# Changing a minibinder against a DUF2017 family protein

The target is a DUF2017 family protein from Microbacteriaceae: MNLTTERLIKLRADAQLERDTFLEHRVRMGEDPSVAYDLVPQVDELVVLTLRDEMLEERGQLAEYELARLAASSGSADADVHRANADRVEFELLREIAESVPELTVAVWRSADRLDL

Starting binder: SVDKEEIIDLLEEIIEAAKEAGVDPEDIEKLREIAAEFASSSSPTVPLSTPEMELLVRVIRKLRKKNRSYRYLYFRLQRIFSQ

In silico complex, binder last:
């Protein structure tokens, strides 16, 4: 992927708006604002998620990926398999993002730390 | 299975967002039928079938195409399943 400086600036601006919305909804649902602030992804982490989702959508795999993540959260016998598969897919995409967009390397590492190894 | 009250609250929020965003009325009606079915249950938890999960993911994706800020609805869905 080729990401221009102009595109990255736009992605960050959009991610800030998304983060503000996310915070508003968590507080409306009754969370303490200070707790909600710590739990919402940071701006560059949201940019990474957006790029990951775009890559999956270009490959026609976004819906399948999101369903796998839901199945991974289930109590079914297959949950661990779904999680392992989804983690592997996400790790490959995160690696590609870090290689293509060095400015996002820290955010990629923070996102990758959430994967079950 | 998922917490009944939490999934109904999420469904109602998705329905309202979908109405405002102009998502297909057929999908909105299916979501209302699911919410009504869950509301009629006496159990504190309800099962969410594969077709129902597919519908939720599809509607949330349509919302996100109109406004990326709707991604929080998918995060709420994930959280409900992880409980």
């Amino acid at each position: 992927m080729n990401l221009t400086t102009e595109r990255l600036i736009k992605l960050r601006a959009d991610a800030q708006l998304e983060r503000d919305t996310f915070l508003e909804h968590r507080v409306r649902m009754g969370e303490d604002p200070s707790v909600a602030y710590d739990l919402v992804p940071q701006v560059d982490e949201l940019v990474v998620l957006t790029l990951r989702d775009e890559m999956l959508e270009e490959r026609g795999q976004l819906a399948e990926y999101e369903l796998a993540r839901l199945a991974a959260s289930s109590g079914s016998a297959d949950a661990d398999v779904h999680r392992a598969n989804a983690d592997r897919v996400e790790f490959e995409l995160l690696r590609e993002i870090a290689e293509s967009v060095p400015e996002l390397t820290v955010a990629v590492w923070r996102s990758a730390d959430r994967l079950d190894l | 299975s998922v917490d009944k009250e939490e999934i109904i609250d999420l469904l109602e929020e998705i329905i309202e967002a979908a109405k405002e965003a102009g998502v297909d009325p057929e999908d909105i009606e299916k979501l209302r039928e699911i919410a009504a079915e869950f509301a009629s249950s006496s159990s504190p938890t309800v099962p969410l079938s594969t077709p129902e999960m597919e519908l939720l993911v599809r509607v949330i994706r349509k919302l996100r195409k109109k406004n990326r800020s709707y991604r929080y609805l998918y995060f709420r869905l994930q959280r409900i399943f992880s409980q």

All structures and binding effects described here are computed rather than measured.

## F to L at position 75, R to H at position 79

Q: What happens when these two side chains on the binder's helix 4 shrink?

A: Binding is predicted to weaken, so the starting design remains the parent. Binder F75 rests against target F22 and L49, whereas leucine reaches only F22. H79 removes a positive charge near target R26 but forms no lasting contact. The lost hydrophobic coverage may outweigh any relief from repulsion.

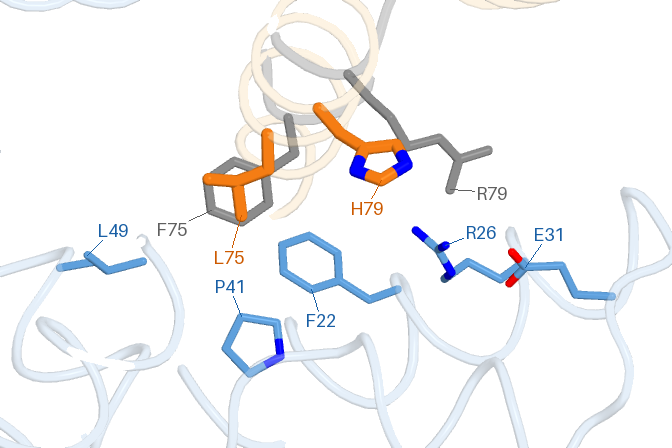
F to L at position 75 and R to H at position 79 (old side chains gray, new orange), with target F22, R26 and L49 (blue). Here and below, any dashes link polar atoms that lie close in one sampled model; the text goes by what most predictions agree on, which may be fewer bonds.

## R to Q at position 61, F to W at position 81, S to L at position 82

Q: How does less charge on helix 3 combine with more bulk on helix 4?

A: The mutant underperforms in silico. Q61 trades a salt bridge to target E57 for packing against target L62 and A63 and a hydrogen bond to target E66. W81 hydrogen-bonds to the backbone of target L70, and both W81 and L82 meet target S73. These additions may not repay the lost charge pair.

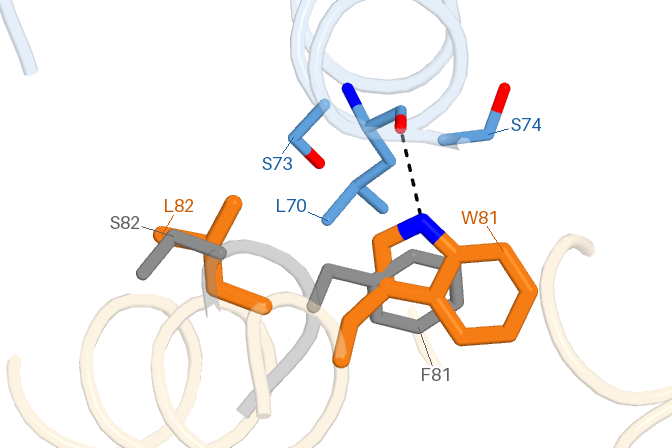
F to W at position 81 and S to L at position 82, with target L70 and S73.

## E to Q at position 54, R to L at position 76, L to K at position 77

Q: What follows from rearranging charges on helices 3 and 4?

A: The calculation strongly disfavors it and finds no reliable binding arrangement. In the parent, binder E54 lies against target L67, L77 covers target L70, and R76 only grazes target M29. Putting charged lysine against a hydrophobic leucine is one plausible cause.

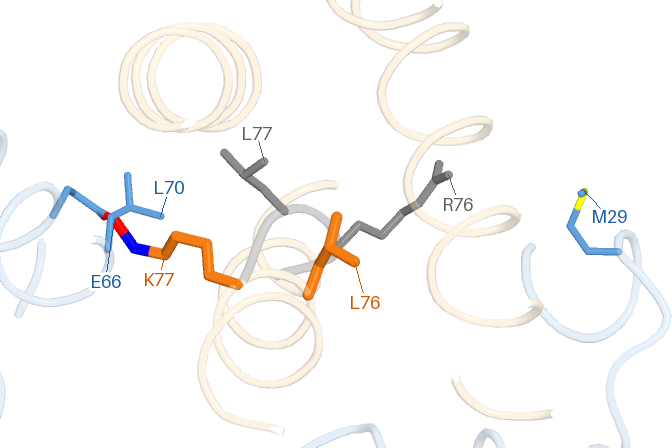
R to L at position 76 and L to K at position 77, with target M29 and L70.

## S to Q at position 69, R to W at position 71

Q: How do an amide and an indole fare early in helix 4?

A: A much weaker binder is expected, and its placement is uncertain. The parent's R71 forms salt bridges with target E18 and D53, and hydrogen-bonds to target T50 and the backbone of target L46 and L49. Neutral, rigid tryptophan probably cannot reproduce this network, though replacing S69, beside target T21, may also matter.

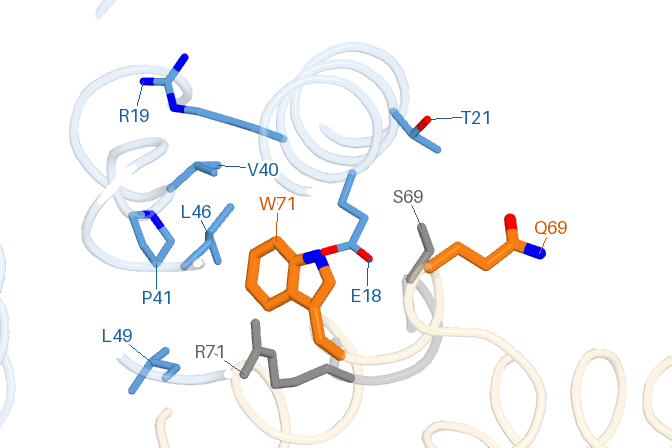
R to W at position 71 and S to Q at position 69, with target E18, T21 and L49.

## R to H at position 61, R to D at position 76, F to L at position 81

Q: What comes of replacing two arginines and a ring across helices 3 and 4?

A: The modelled interface improves, and this mutant becomes the parent. H61 swaps the salt bridge with target E57 for a hydrogen bond and leans on target L62. D76 touches and hydrogen-bonds to target H25, whereas arginine hardly engaged the target. L81 keeps target L70 and adds target S73 and S74.

Elsewhere, binder M53 reaches target L70 and binder R79 no longer sits near target R26, although binder R71 loses its backbone hydrogen bonds. Closer fit and less repulsion could explain the gain, but no single change can take the credit.

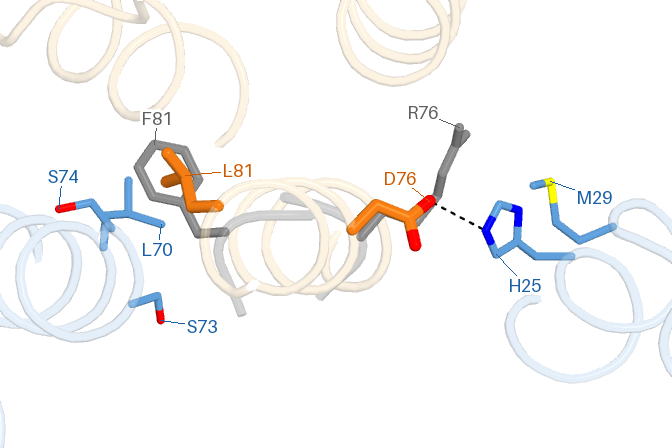
F to L at position 81 and R to D at position 76, with target H25, L70, S73 and S74.

## E to M at position 13, Y to A at position 74

Q: What do these nonpolar replacements on helices 1 and 4 do?

A: They are predicted to weaken binding sharply, leaving no dependable model of the complex. Methionine cannot keep E13's salt bridge to target R28. Alanine lacks the ring that covers target E66 and L70, and the hydroxyl that can bond to the target backbone. Either loss could contribute.

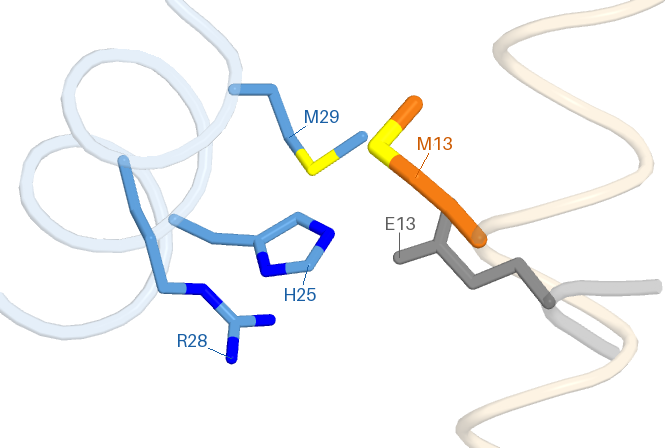
E to M at position 13, with target H25, R28 and M29.

## E to N at position 54, R to T at position 64, R to F at position 71

Q: What if three charged residues on helices 3 and 4 become neutral?

A: The mutant underperforms badly in silico and cannot be placed with confidence. The parent's R64 pairs with target D53 and E66, and its R71 with target E18. Leaving those acids without partners is a likely cost, and shortening binder E54 may disturb packing against target L67.

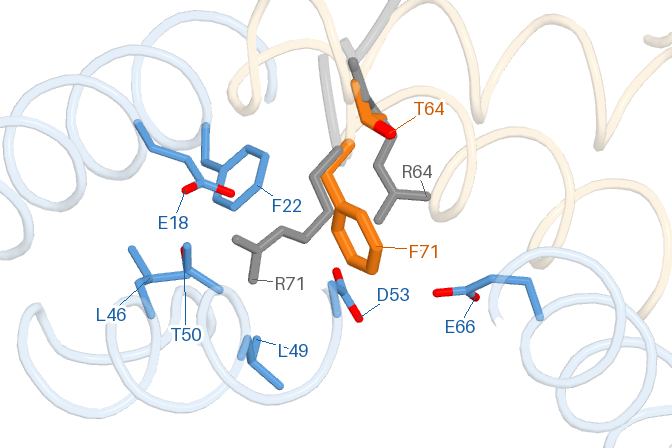
R to F at position 71 and R to T at position 64, with target E18, D53 and E66.

## K to H at position 65, L to F at position 81

Q: How does histidine on helix 3 pair with the original phenylalanine on helix 4?

A: The modelled interface deteriorates. Histidine, shorter and mostly neutral, loses K65's salt bridge to target E57. F81 holds target L70 but gives up target S73 and S74, while binder M53 leaves target L70. This suggests leucine fits better, although its effect is not isolated.

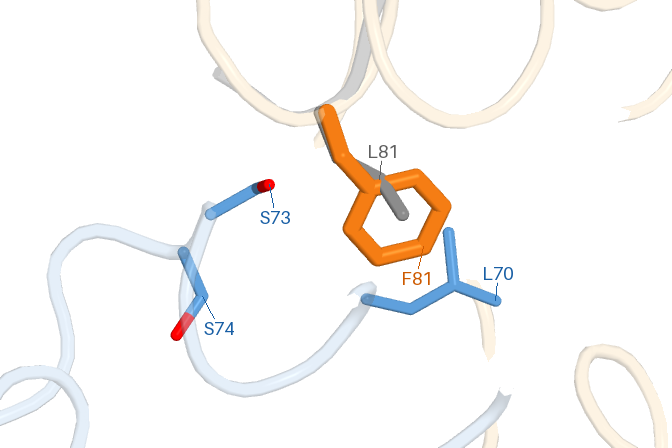
L to F at position 81, with target L70, S73 and S74.

## M to K at position 53, Y to E at position 72, L to S at position 81

Q: What happens when helices 3 and 4 become more polar?

A: Predicted binding falls steeply. K53 and S81 only skim target L70, which their hydrophobic predecessors cover. E72 keeps target F22 and H25 and gains a salt bridge to target R26, but loses target T21. The new charge pair apparently cannot replace the lost packing.

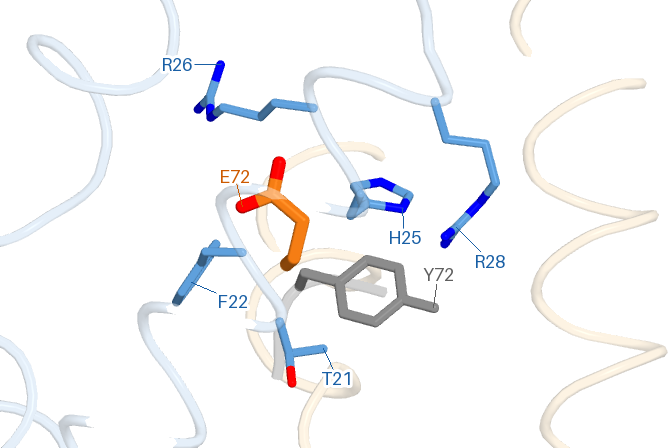
Y to E at position 72, with target T21, F22, H25 and R26.

## R to K at position 64, S to M at position 69

Q: What do lysine on helix 3 and methionine on helix 4 bring?

A: The pair is disfavored by the calculation. M69 extends serine's contact with target T21 to target L17 and E18, and binder R71 regains its backbone hydrogen bonds. However, K64 bridges only to target E66, dropping target D53, and binder M53 and D76 lose packing. The losses seem to dominate.

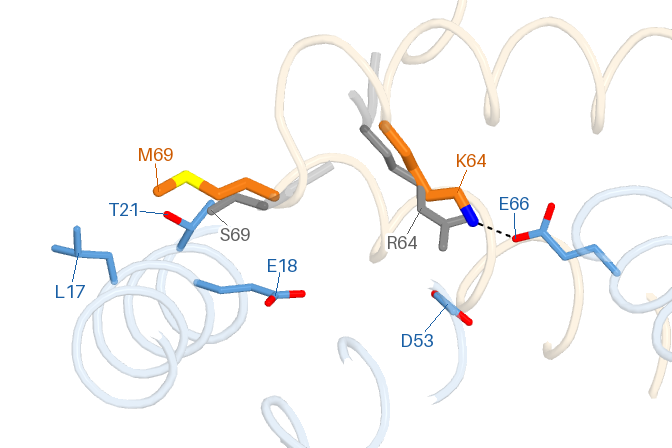
S to M at position 69 and R to K at position 64, with target L17, T21, D53 and E66.

## R to G at position 71, Y to W at position 72, F to Q at position 75

Q: How does reshaping this face of helix 4 turn out?

A: The mutant is expected to be a far weaker binder, with no trustworthy bound structure. Glycine removes the side chain that engages target E18, L49 and T50. Tryptophan enlarges the ring facing target T21, F22 and H25, and glutamine makes the partner of target F22 and L49 polar. Any of these might disrupt the fit.

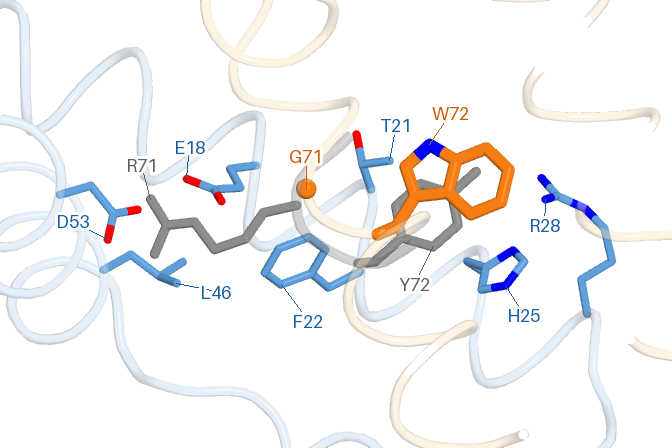
Y to W at position 72 and R to G at position 71, with target E18, F22 and H25.

## Y to R at position 74, L to Y at position 81, S to Q at position 82

Q: What is the effect of these polar residues along helix 4?

A: They are heavily disfavored by the calculation, and the binding mode is unresolved. The parent's Y74 and L81 both cover target L70, while its S82 just brushes target S73. A charge and a larger, more polar ring may suit that leucine poorly.

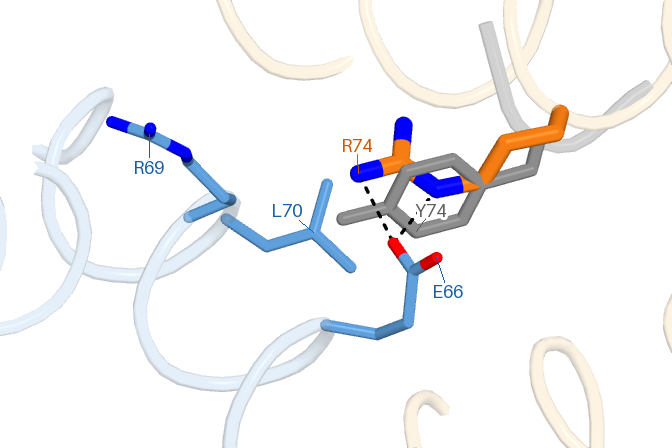
Y to R at position 74, with target E66, R69 and L70.

## E to K at position 54, R to L at position 71, L to I at position 81

Q: How does a charge reversal on helix 3 combine with branched residues on helix 4?

A: Binding is predicted to weaken greatly, and no convincing complex emerges. Leucine cannot supply R71's salt bridge to target E18 or hydrogen bond to target T50. That is a likely cause, though the other changes alter residues resting on target L67 and L70.

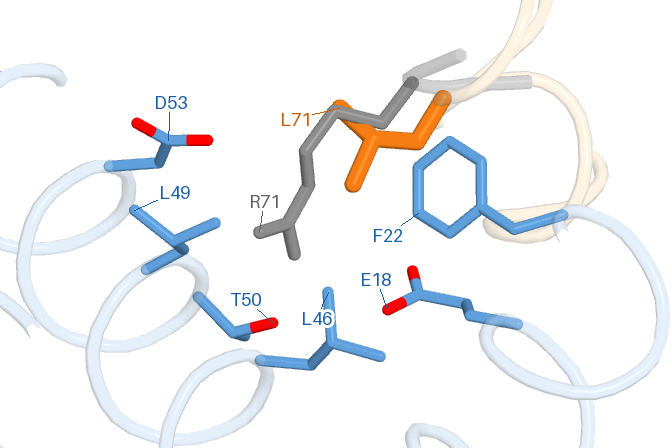
R to L at position 71, with target E18, L49 and T50.

## E to H at position 13, M to I at position 53, S to N at position 82

Q: What results from one change each on helices 1, 3 and 4?

A: A weaker binder is expected. I53 preserves contact with target L70, N82 settles against target S73, and binder R71 recovers its backbone hydrogen bonds. The cost may lie with H13, which loses the salt bridge to target R28, or binder L81, which loses target S73 and S74.

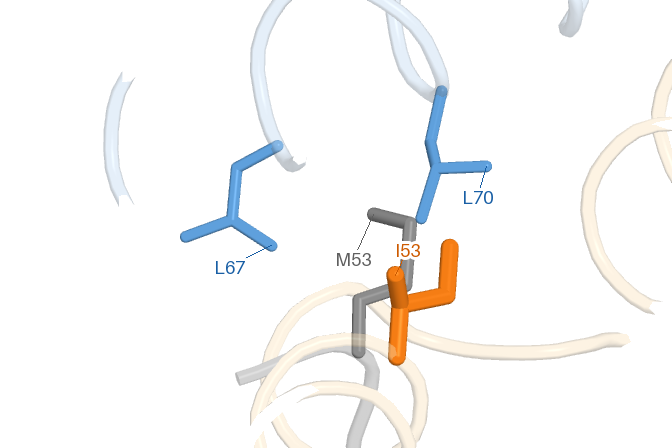
M to I at position 53, with target L67 and L70.

## M to I at position 53, R to Y at position 68, L to R at position 81

Q: What if that isoleucine accompanies moving an arginine along helix 4?

A: The modelled interface deteriorates markedly. Y68 touches target D14 and T50 but lacks arginine's salt bridge to that aspartate. I53 and R81 scarcely reach target L70. Since I53 keeps this contact in the previous mutant, the charge at position 81 may be what loosens the patch.

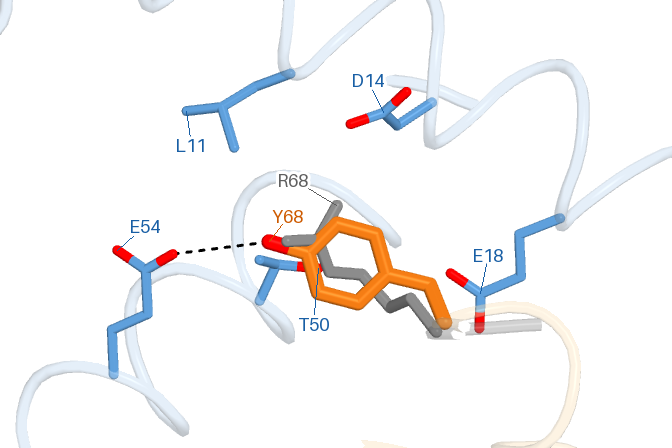
R to Y at position 68, with target D14 and T50.

## R to K at position 64, R to K at position 71

Q: How does lysine compare with arginine on helices 3 and 4?

A: This mutant underperforms by a wide margin in silico, despite unchanged charge. K64 retains target E66 but loses target D53. K71 keeps a salt bridge to target E18, yet loses packing against target E18 and L49 and the hydrogen bond to target T50. Arginine's flat guanidinium group offers more hydrogen-bond donors, which probably lets it serve several partners at once.

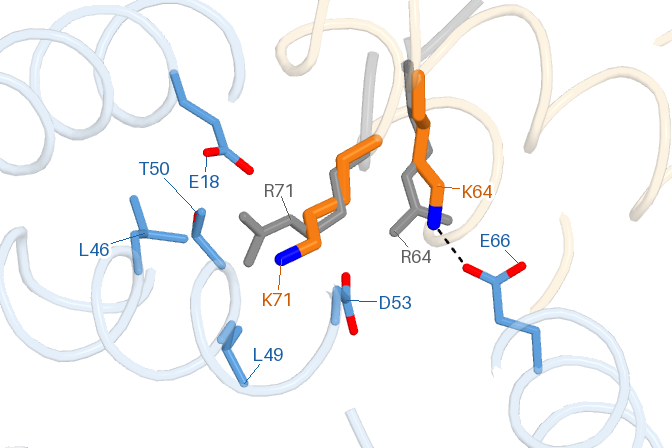
R to K at positions 64 and 71, with target E18, T50, D53 and E66.

## H to K at position 61, Y to F at position 74

Q: What comes of adding a charge on helix 3 and removing a hydroxyl on helix 4?

A: The pair is predicted to strengthen binding, and both changes are kept. K61 restores a salt bridge to target E57 while staying against target L62. F74 gives up the backbone hydrogen bond to target E66 but covers target R69 as well as E66 and L70. Binder V57 also reaches target E66.

Together, these gains appear to outweigh binder R64 losing target D53 and binder R71 approaching the like charge of target R52.

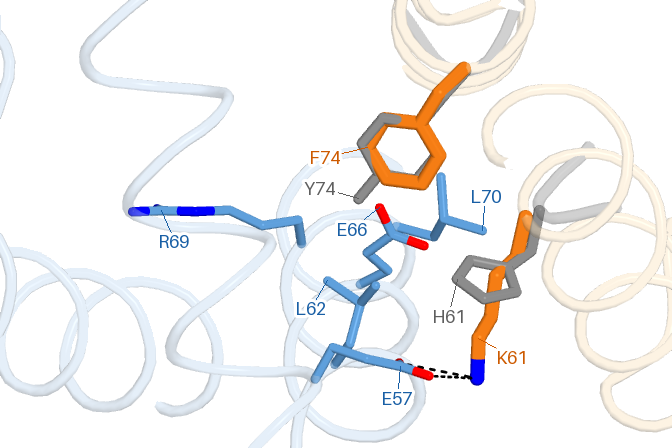
Y to F at position 74 and H to K at position 61, with target E57, L62, E66, R69 and L70.

## The resulting design

The last mutant is the best overall and far outperforms the start in silico. It carries R to K at position 61, Y to F at position 74, R to D at position 76 and F to L at position 81.

Final binder: SVDKEEIIDLLEEIIEAAKEAGVDPEDIEKLREIAAEFASSSSPTVPLSTPEMELLVRVIKKLRKKNRSYRYLFFDLQRILSQ

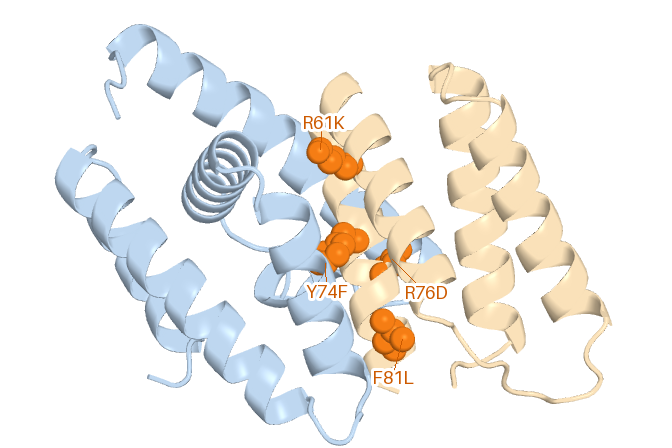
The final complex, with the target pale blue, the binder pale orange and side chains that differ from the start as orange spheres.

## What this target wants from a binder

The predictions favor positive side chains facing the target's acids: binder K61 for target E57, R64 for target E66, R68 for target D14, and R71 for target E18 and D53. Every mutant replacing R71, even with lysine, is strongly disfavored, though each carries other changes.

They also favor hydrophobic cover for target L70 from binder M53, F74, L77 and L81. Aromatic binder residues Y72 and F75 suit target F22, with binder D76 hydrogen-bonding to target H25 nearby.

Because changes always come in groups, preferences at single positions are inferred. The predictions argue against polar or charged residues around target L70, bulky rings at binder position 81, and giving up the arginines at binder positions 64, 68 and 71.